# Side-chain preferences of a minibinder against a Sodalis amidase

A helix-borne tryptophan is the most distinctive residue of the site considered here, on the N-acetylmuramoyl-L-alanine amidase of Sodalis. An arginine and several nonpolar residues follow it along the helix, with strands and loops alongside. The structures and all effects on binding described below are computed predictions, not measurements.

Target sequence: MSRAIHHIIIHCAATPNGRRLGRDGENAAQVIDRWHRARGFHRDAPANNNGLTSICYHWVIDADGQLLTGRGVEEVGAHVVGYNADSLGLCLVGTDQFTAAQWAVLRTQILTLHVRWPEATLHGHN

Starting minibinder, 64 residues: MDEKEALKKQLQKAIKKAKKGGFKDKEERRQALAKIFLILLLLMDDEDFTEILNKLFFLMAEES

Backbone model:
Amino acid sequence: MSRAIHHIIIHCAATPNGRRLGRDGENAAQVIDRWHRARGFHRDAPANNNGLTSICYHWVIDADGQLLTGRGVEEVGAHVVGYNADSLGLCLVGTDQFTAAQWAVLRTQILTLHVRWPEATLHGHN
Amino acid sequence: MDEKEALKKQLQKAIKKAKKGGFKDKEERRQALAKIFLILLLLMDDEDFTEILNKLFFLMAEES
Repeated sequence: MSRAIHHIIIHCAATPNGRRLGRDGENAAQVIDRWHRARGFHRDAPANNNGLTSICYHWVIDADGQLLTGRGVEEVGAHVVGYNADSLGLCLVGTDQFTAAQWAVLRTQILTLHVRWPEATLHGHN
Repeated sequence: MDEKEALKKQLQKAIKKAKKGGFKDKEERRQALAKIFLILLLLMDDEDFTEILNKLFFLMAEES
């Protein structure tokens, strides 16, 4: 099943700038998955086998530039009311200042998504 | 060939369309300009990409 994607939406994790969220055998996506599970989110039909049950974003980029999967691209996200059906959500660890490694990975990921969905536009989410 | 040349062709096409105008409403015009902006971002080198998005990130979020 192929989703039509019109928006690429960039979020922050609202965590301290420049500090990795992943620690001690738990990566940043696993941390966010745990947070979203505590808020009552759950993936209805996971489209990948990354072991996450609840994460609402499609990708997470930790402060060291580690790119981590969340929901599969075929899955509707749970990151922006009213836009989830035709968007992809990408979360940058931090709040309002991001590392050079994060920007480099973000650029590569946006280019990859643009190749597949050339009509999609880029947005931030408050 | 490469991703850069494909982006440049997309940019030329998008700019030509925007210069002709003829948009049915302001939203269609905004979407056309948003496509041009994304293509320009992808054509920039890493330093310019980072500087521009870092300065504009919160303005983009305010629209949401």

Initially, binder helix 2 lies against target R107, I110, L111, H114 and L122, while helix 3 covers target W103, F98 and I10. Each step makes substitutions in the binder and is compared with the reference, the best design so far.

## Step 1: L42Q

L42Q outperforms the starting design in silico and becomes the reference. On helix 2, leucine touched target I110, L111 and H114; glutamine retains only L111 and the backbone hydrogen bond to R107. The pose shifts: binder R30 bonds to the target's L122 backbone and binder F37 meets W103, while links to target H114, E119 and T121 lapse elsewhere. The gain may come from this repositioning.

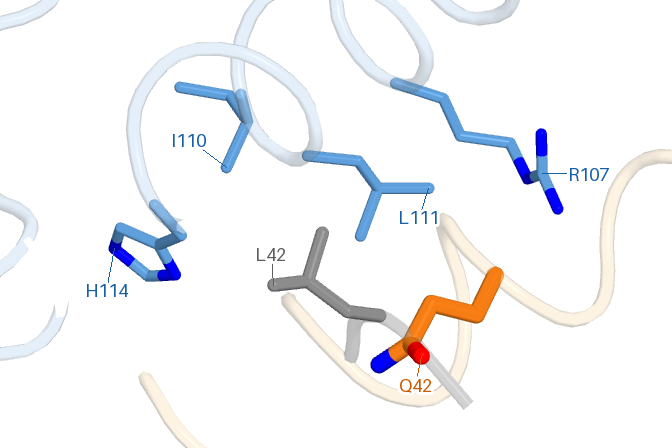
L42Q, with the old side chain gray, the new one orange, and target R107, I110, L111 and H114 blue. The close-ups each come from a single predicted structure, whose polar contacts are dashed; only those that persist from model to model count as bonds in the text.

## Step 2: L38F/L53R

L38F/L53R ranks far lower and is discarded. Binder L38 rested against target H114 and L122, and L53, on helix 3, against W103. The variant cannot be placed reliably. Putting a charge into nonpolar packing could be costly, but this step cannot separate the substitutions.

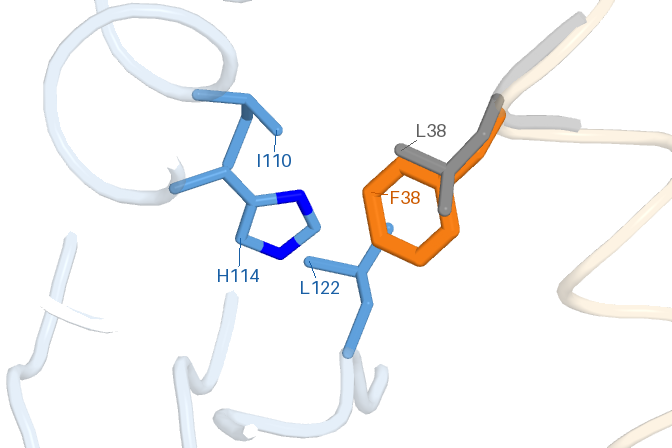
L38F overlaid on the reference pose, with target I110, H114 and L122.

## Step 3: N54L/A61Y

Predicted binding is much weaker with N54L/A61Y, so the reference stands. Binder N54 hydrogen-bonded to target W103 and the F98 backbone, which a leucine side chain cannot do. Tyrosine adds bulk where the binder's loop residue A61 met target G124 and N126. With no dependable pose, either remains a possible cause.

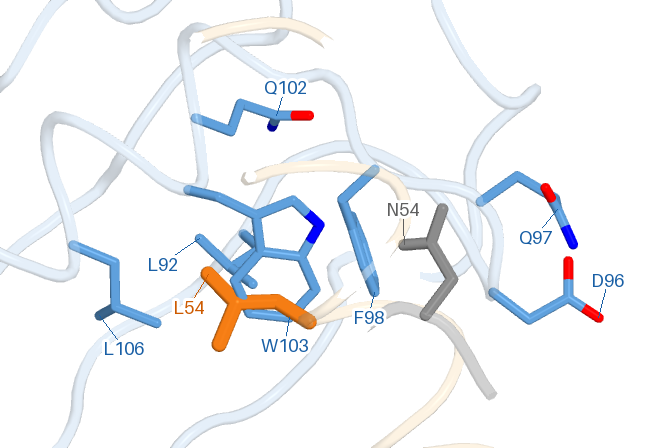
N54L overlaid on the reference pose, with target residues including Q97, F98 and W103.

## Step 4: L41E/D45L/N54L/S64V

L41E/D45L/N54L/S64V underperforms heavily in silico and is dropped. It puts a charge where binder L41 touched target W103 and R107. It also removes the polar groups linking binder D45 to target R107, N54 to W103 and F98, and S64 to G124. The pose is uncertain, and the loss cannot be apportioned.

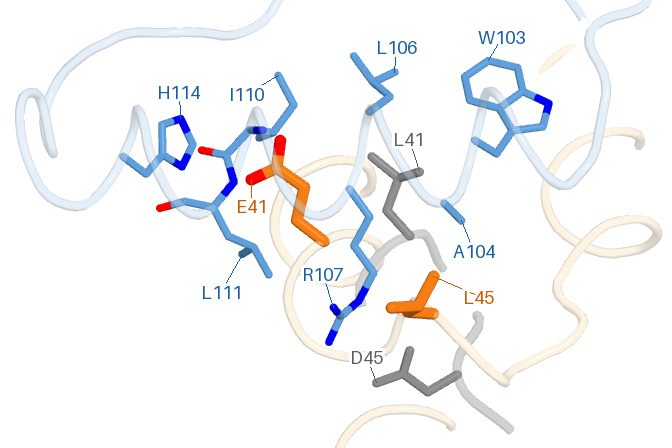
L41E and D45L overlaid on the reference pose, near target W103, R107 and I110.

## Step 5: L38F

Alone, L38F is predicted to bind better and is kept. Phenylalanine preserves the contacts with target H114 and L122 and extends to I110 and L111, plausibly covering this largely nonpolar patch more fully, although binder M60 leaves L122. The loss in step 2 therefore probably involved L53R.

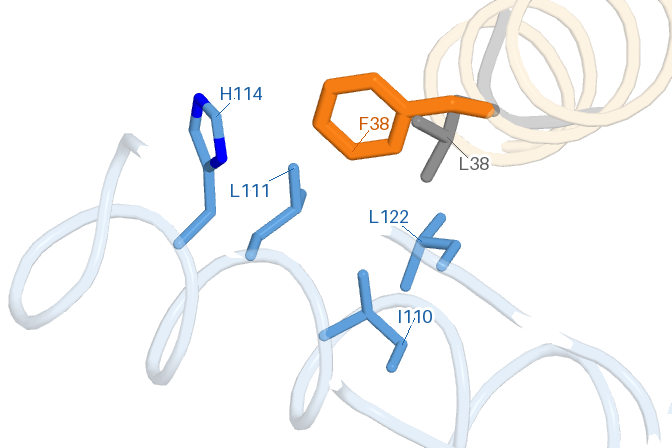
L38F among target I110, L111, H114 and L122.

## Step 6: L41E

L41E by itself ranks far below the reference and is rejected. Leucine lay along target R107 and bonded to it through the backbone; the variant has no trustworthy pose. Although glutamate might seem a natural partner for arginine, this position appears to need nonpolar packing. This substitution could suffice to explain step 4.

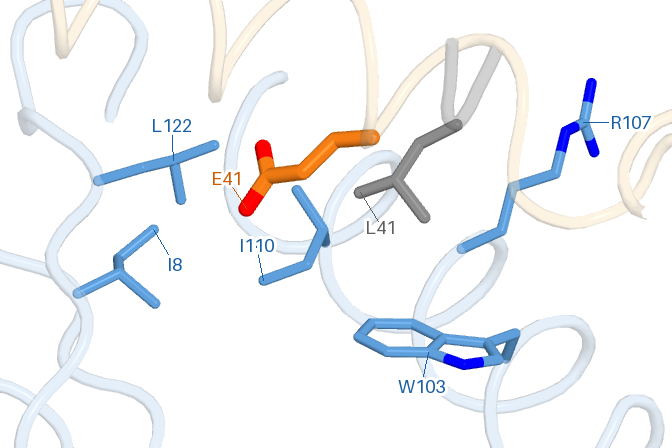
L41E overlaid on the reference pose, near target W103, R107, I110 and L122.

## Step 7: T50Q

With T50Q, predicted binding is far weaker, and threonine stays. That helix 3 residue sat against target W103, whereas the variant finds no convincing placement. A compact, branched side chain may fit beside the indole ring better than a long, flexible amide.

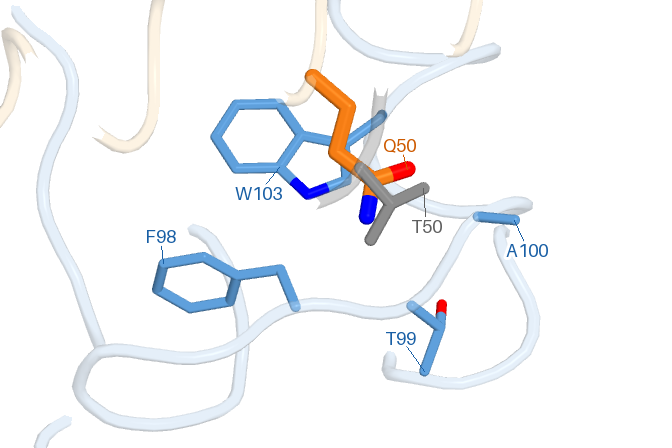
T50Q beside target F98, T99, A100 and W103.

## Step 8: K8R/F38Y/F57Y/A61R

K8R/F38Y/F57Y/A61R ranks higher, and the whole set is carried forward. Binder Y57 keeps the ring contacts with target I10, F98 and W103 and, now bearing a hydroxyl, hydrogen-bonds to the backbone of I10, C12 and H125. Binder R61 reaches beyond alanine's contacts with target G124 and H125, bonding to N126 and the T95 backbone.

Binder Y38 and Q42 lose target L111 as L41 gains it, and R8, on helix 1, makes no lasting contact. The new hydrogen bonds are a plausible source of the gain, but no substitution is isolated.

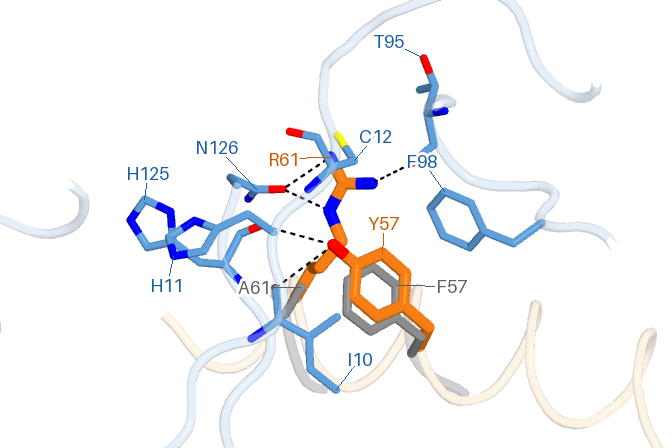
F57Y and A61R with target I10, C12, T95, F98, H125 and N126.

## Step 9: R30L/A34V/L41I/D45F

R30L/A34V/L41I/D45F is predicted to bind much worse and is set aside. Along helix 2, L30 loses arginine's hydrogen bond to the target's L122 backbone, and F45 only grazes R107, formerly a salt-bridge partner. Binder I41 gives up target L111, while V34 gains firmer contact with L122. Extra nonpolar surface does not seem to offset the losses, whose separate weights are unknown.

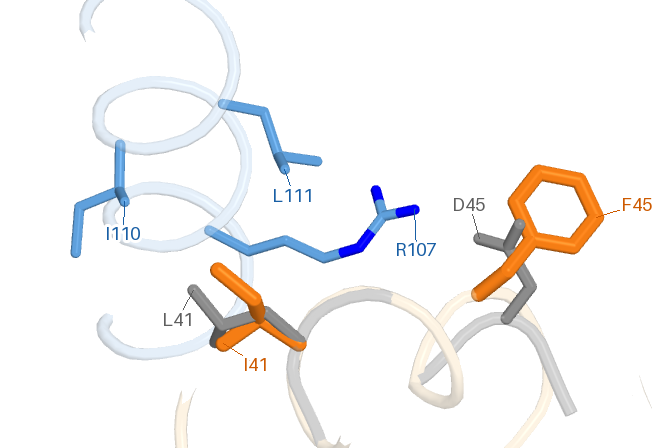
L41I and D45F with target R107, I110 and L111.

## Step 10: D45A/R61K

D45A/R61K underperforms by a wide margin in silico and is not retained. Alanine cannot form the salt bridge to target R107. Lysine stays against target H125 and N126 but, lacking arginine's broad guanidinium group, loses the hydrogen bonds to T95 and N126. Binder Y57 also loses its bond to target I10. Either substitution could be responsible.

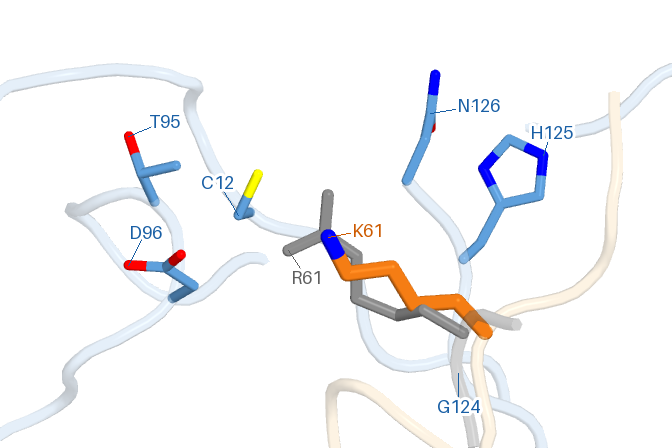
R61K near target T95, G124, H125 and N126.

## Step 11: M44F

M44F ranks about level with the reference, which is unchanged. Methionine on helix 2 touched target W103 and R107; phenylalanine keeps W103 and trades R107 for A100 and A104. With contacts both gained and lost elsewhere, this looks like an even exchange of packing.

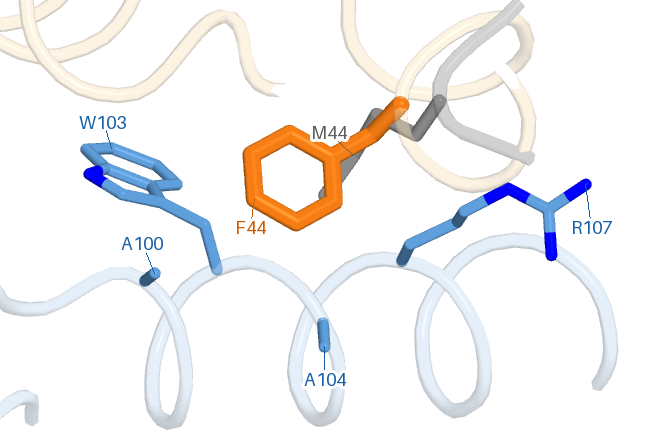
M44F with target A100, W103, A104 and R107.

## Step 12: L41R

Predicted binding is far weaker for L41R, and leucine remains. In the reference, L41 contacts target R107, I110 and L111; the variant's position is unresolved. Repulsion from R107 may contribute, but since glutamate also fared poorly, the simpler inference is that either charge disrupts this nonpolar contact.

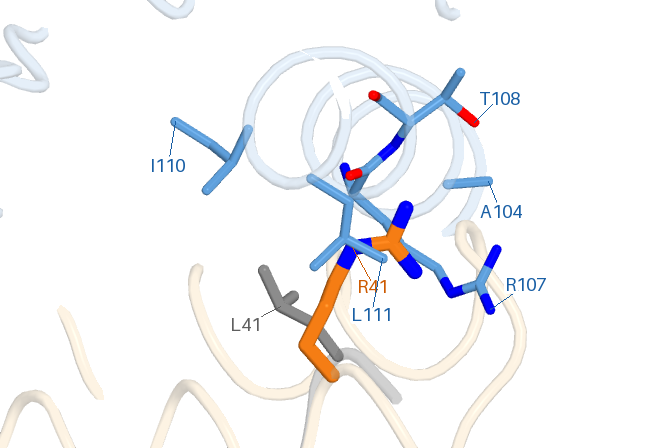
L41R overlaid on the reference pose, near target R107, I110 and L111.

## Step 13: A18V/F37M

A18V/F37M outperforms the reference in silico and replaces it. Binder position 18, on helix 1, has no stable target contact before or after. On helix 2, M37 holds target W103 and L122 but releases I10. Binder R30 gains a hydrogen bond to target H123, and Y38 moves from target I110 and L122 to L111. Flexible methionine may let the helix settle differently, though an indirect effect of valine is also possible.

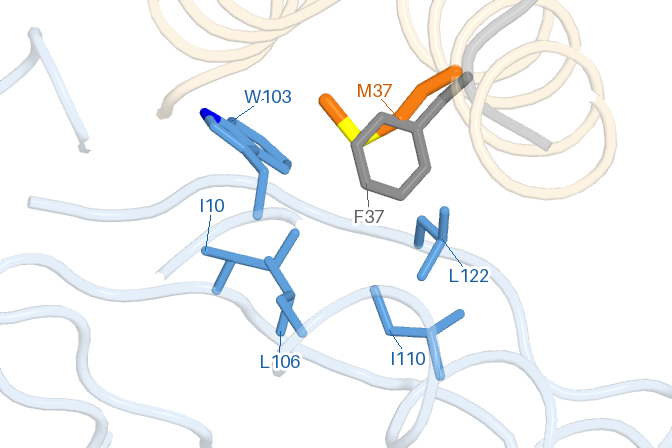
F37M among target I10, W103, L106, I110 and L122.

## Step 14: N54Y/R61K

N54Y/R61K ranks much lower and is discarded. No reliable pose emerges. Tyrosine replaces the small amide that bonded to target F98 and W103, and lysine replaces the arginine lying along G124, H125 and N126. Both binder positions figured in earlier losses, always alongside other substitutions.

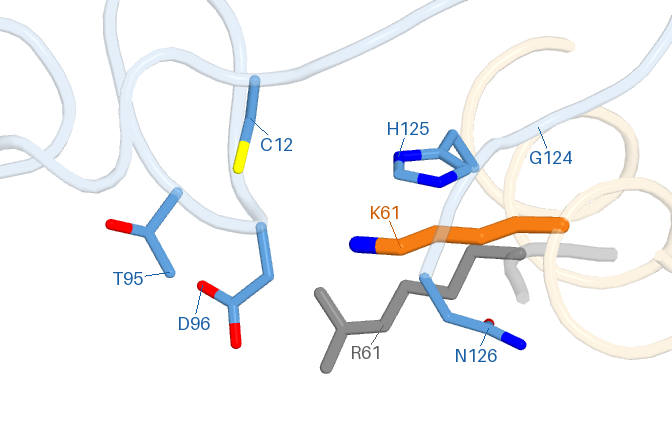
R61K beside target D96, G124, H125 and N126.

## Step 15: K16D/R29Y

Predicted binding is stronger with K16D/R29Y, which becomes the reference. Neither position 16 on helix 1 nor position 29 on helix 2 consistently touches the target, before or after. Binder Q31 takes over the hydrogen bond to the target's L122 backbone from R30, which also leaves H123. These contacts do not clearly explain the gain.

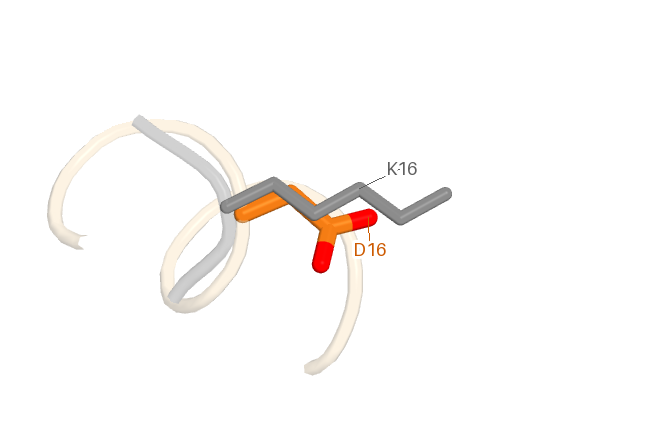
K16D, with no target residue close enough to be drawn.

## Step 16: D45Q

D45Q leaves predicted binding essentially unchanged and is not adopted. Glutamine only brushes target R107, so aspartate's salt bridge appears dispensable here. The losses in steps 4, 9 and 10 may instead reflect the accompanying substitutions, or a preference for a polar side chain at binder position 45.

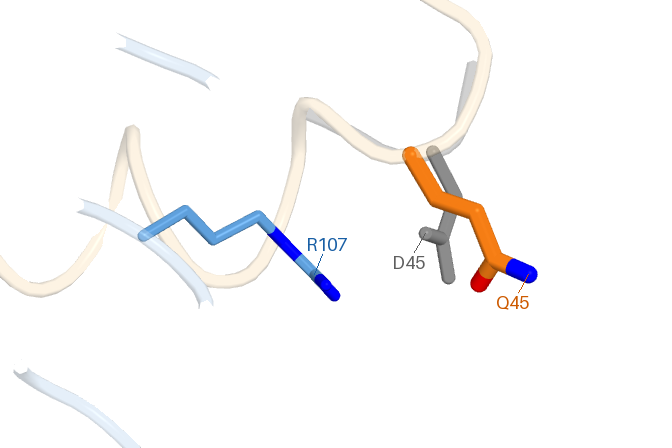
D45Q beside target R107.

## The final design

The best design overall comes from step 15 and ranks far higher than the start, with a confidently predicted interface. It carries K8R/K16D/A18V/R29Y/F37M/L38Y/L42Q/F57Y/A61R.

Final sequence: MDEKEALRKQLQKAIDKVKKGGFKDKEEYRQALAKIMYILLQLMDDEDFTEILNKLYFLMREES

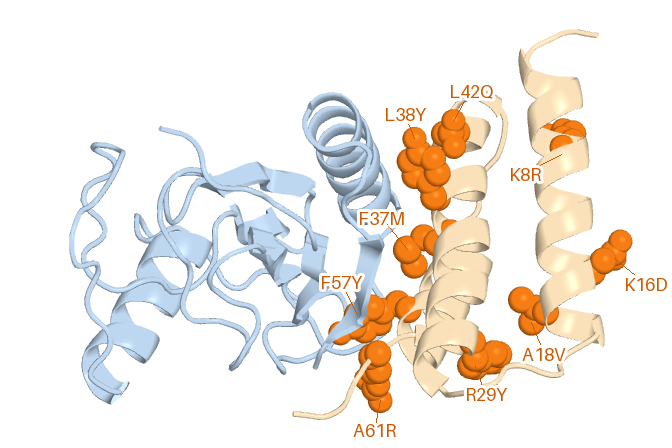
The final complex, with the target pale blue, the binder pale orange, and side chains that differ from the start as orange spheres.

## What the target wants from a binder

On binder helix 2, the predictions favor leucine at 41 against target R107 and I110, an aromatic ring at 38 against L111 and H114, and glutamine over leucine at 42. Target W103 is enclosed by binder M37, M44, T50 and L53, with phenylalanine tolerated at 44. Binder position 45 accepts aspartate or glutamine.

Toward the target's strands and loops, the predictions favor side chains able to hydrogen-bond to backbone: binder N54 at target F98, Y57 at H125, and R61 near T95 and N126. These preferences, like that for M37, rest on combined substitutions.

The predictions most clearly disfavor either charge at binder position 41 and glutamine at 50. Less directly, they argue against arginine at 53, leucine or tyrosine at 54, and lysine at 61.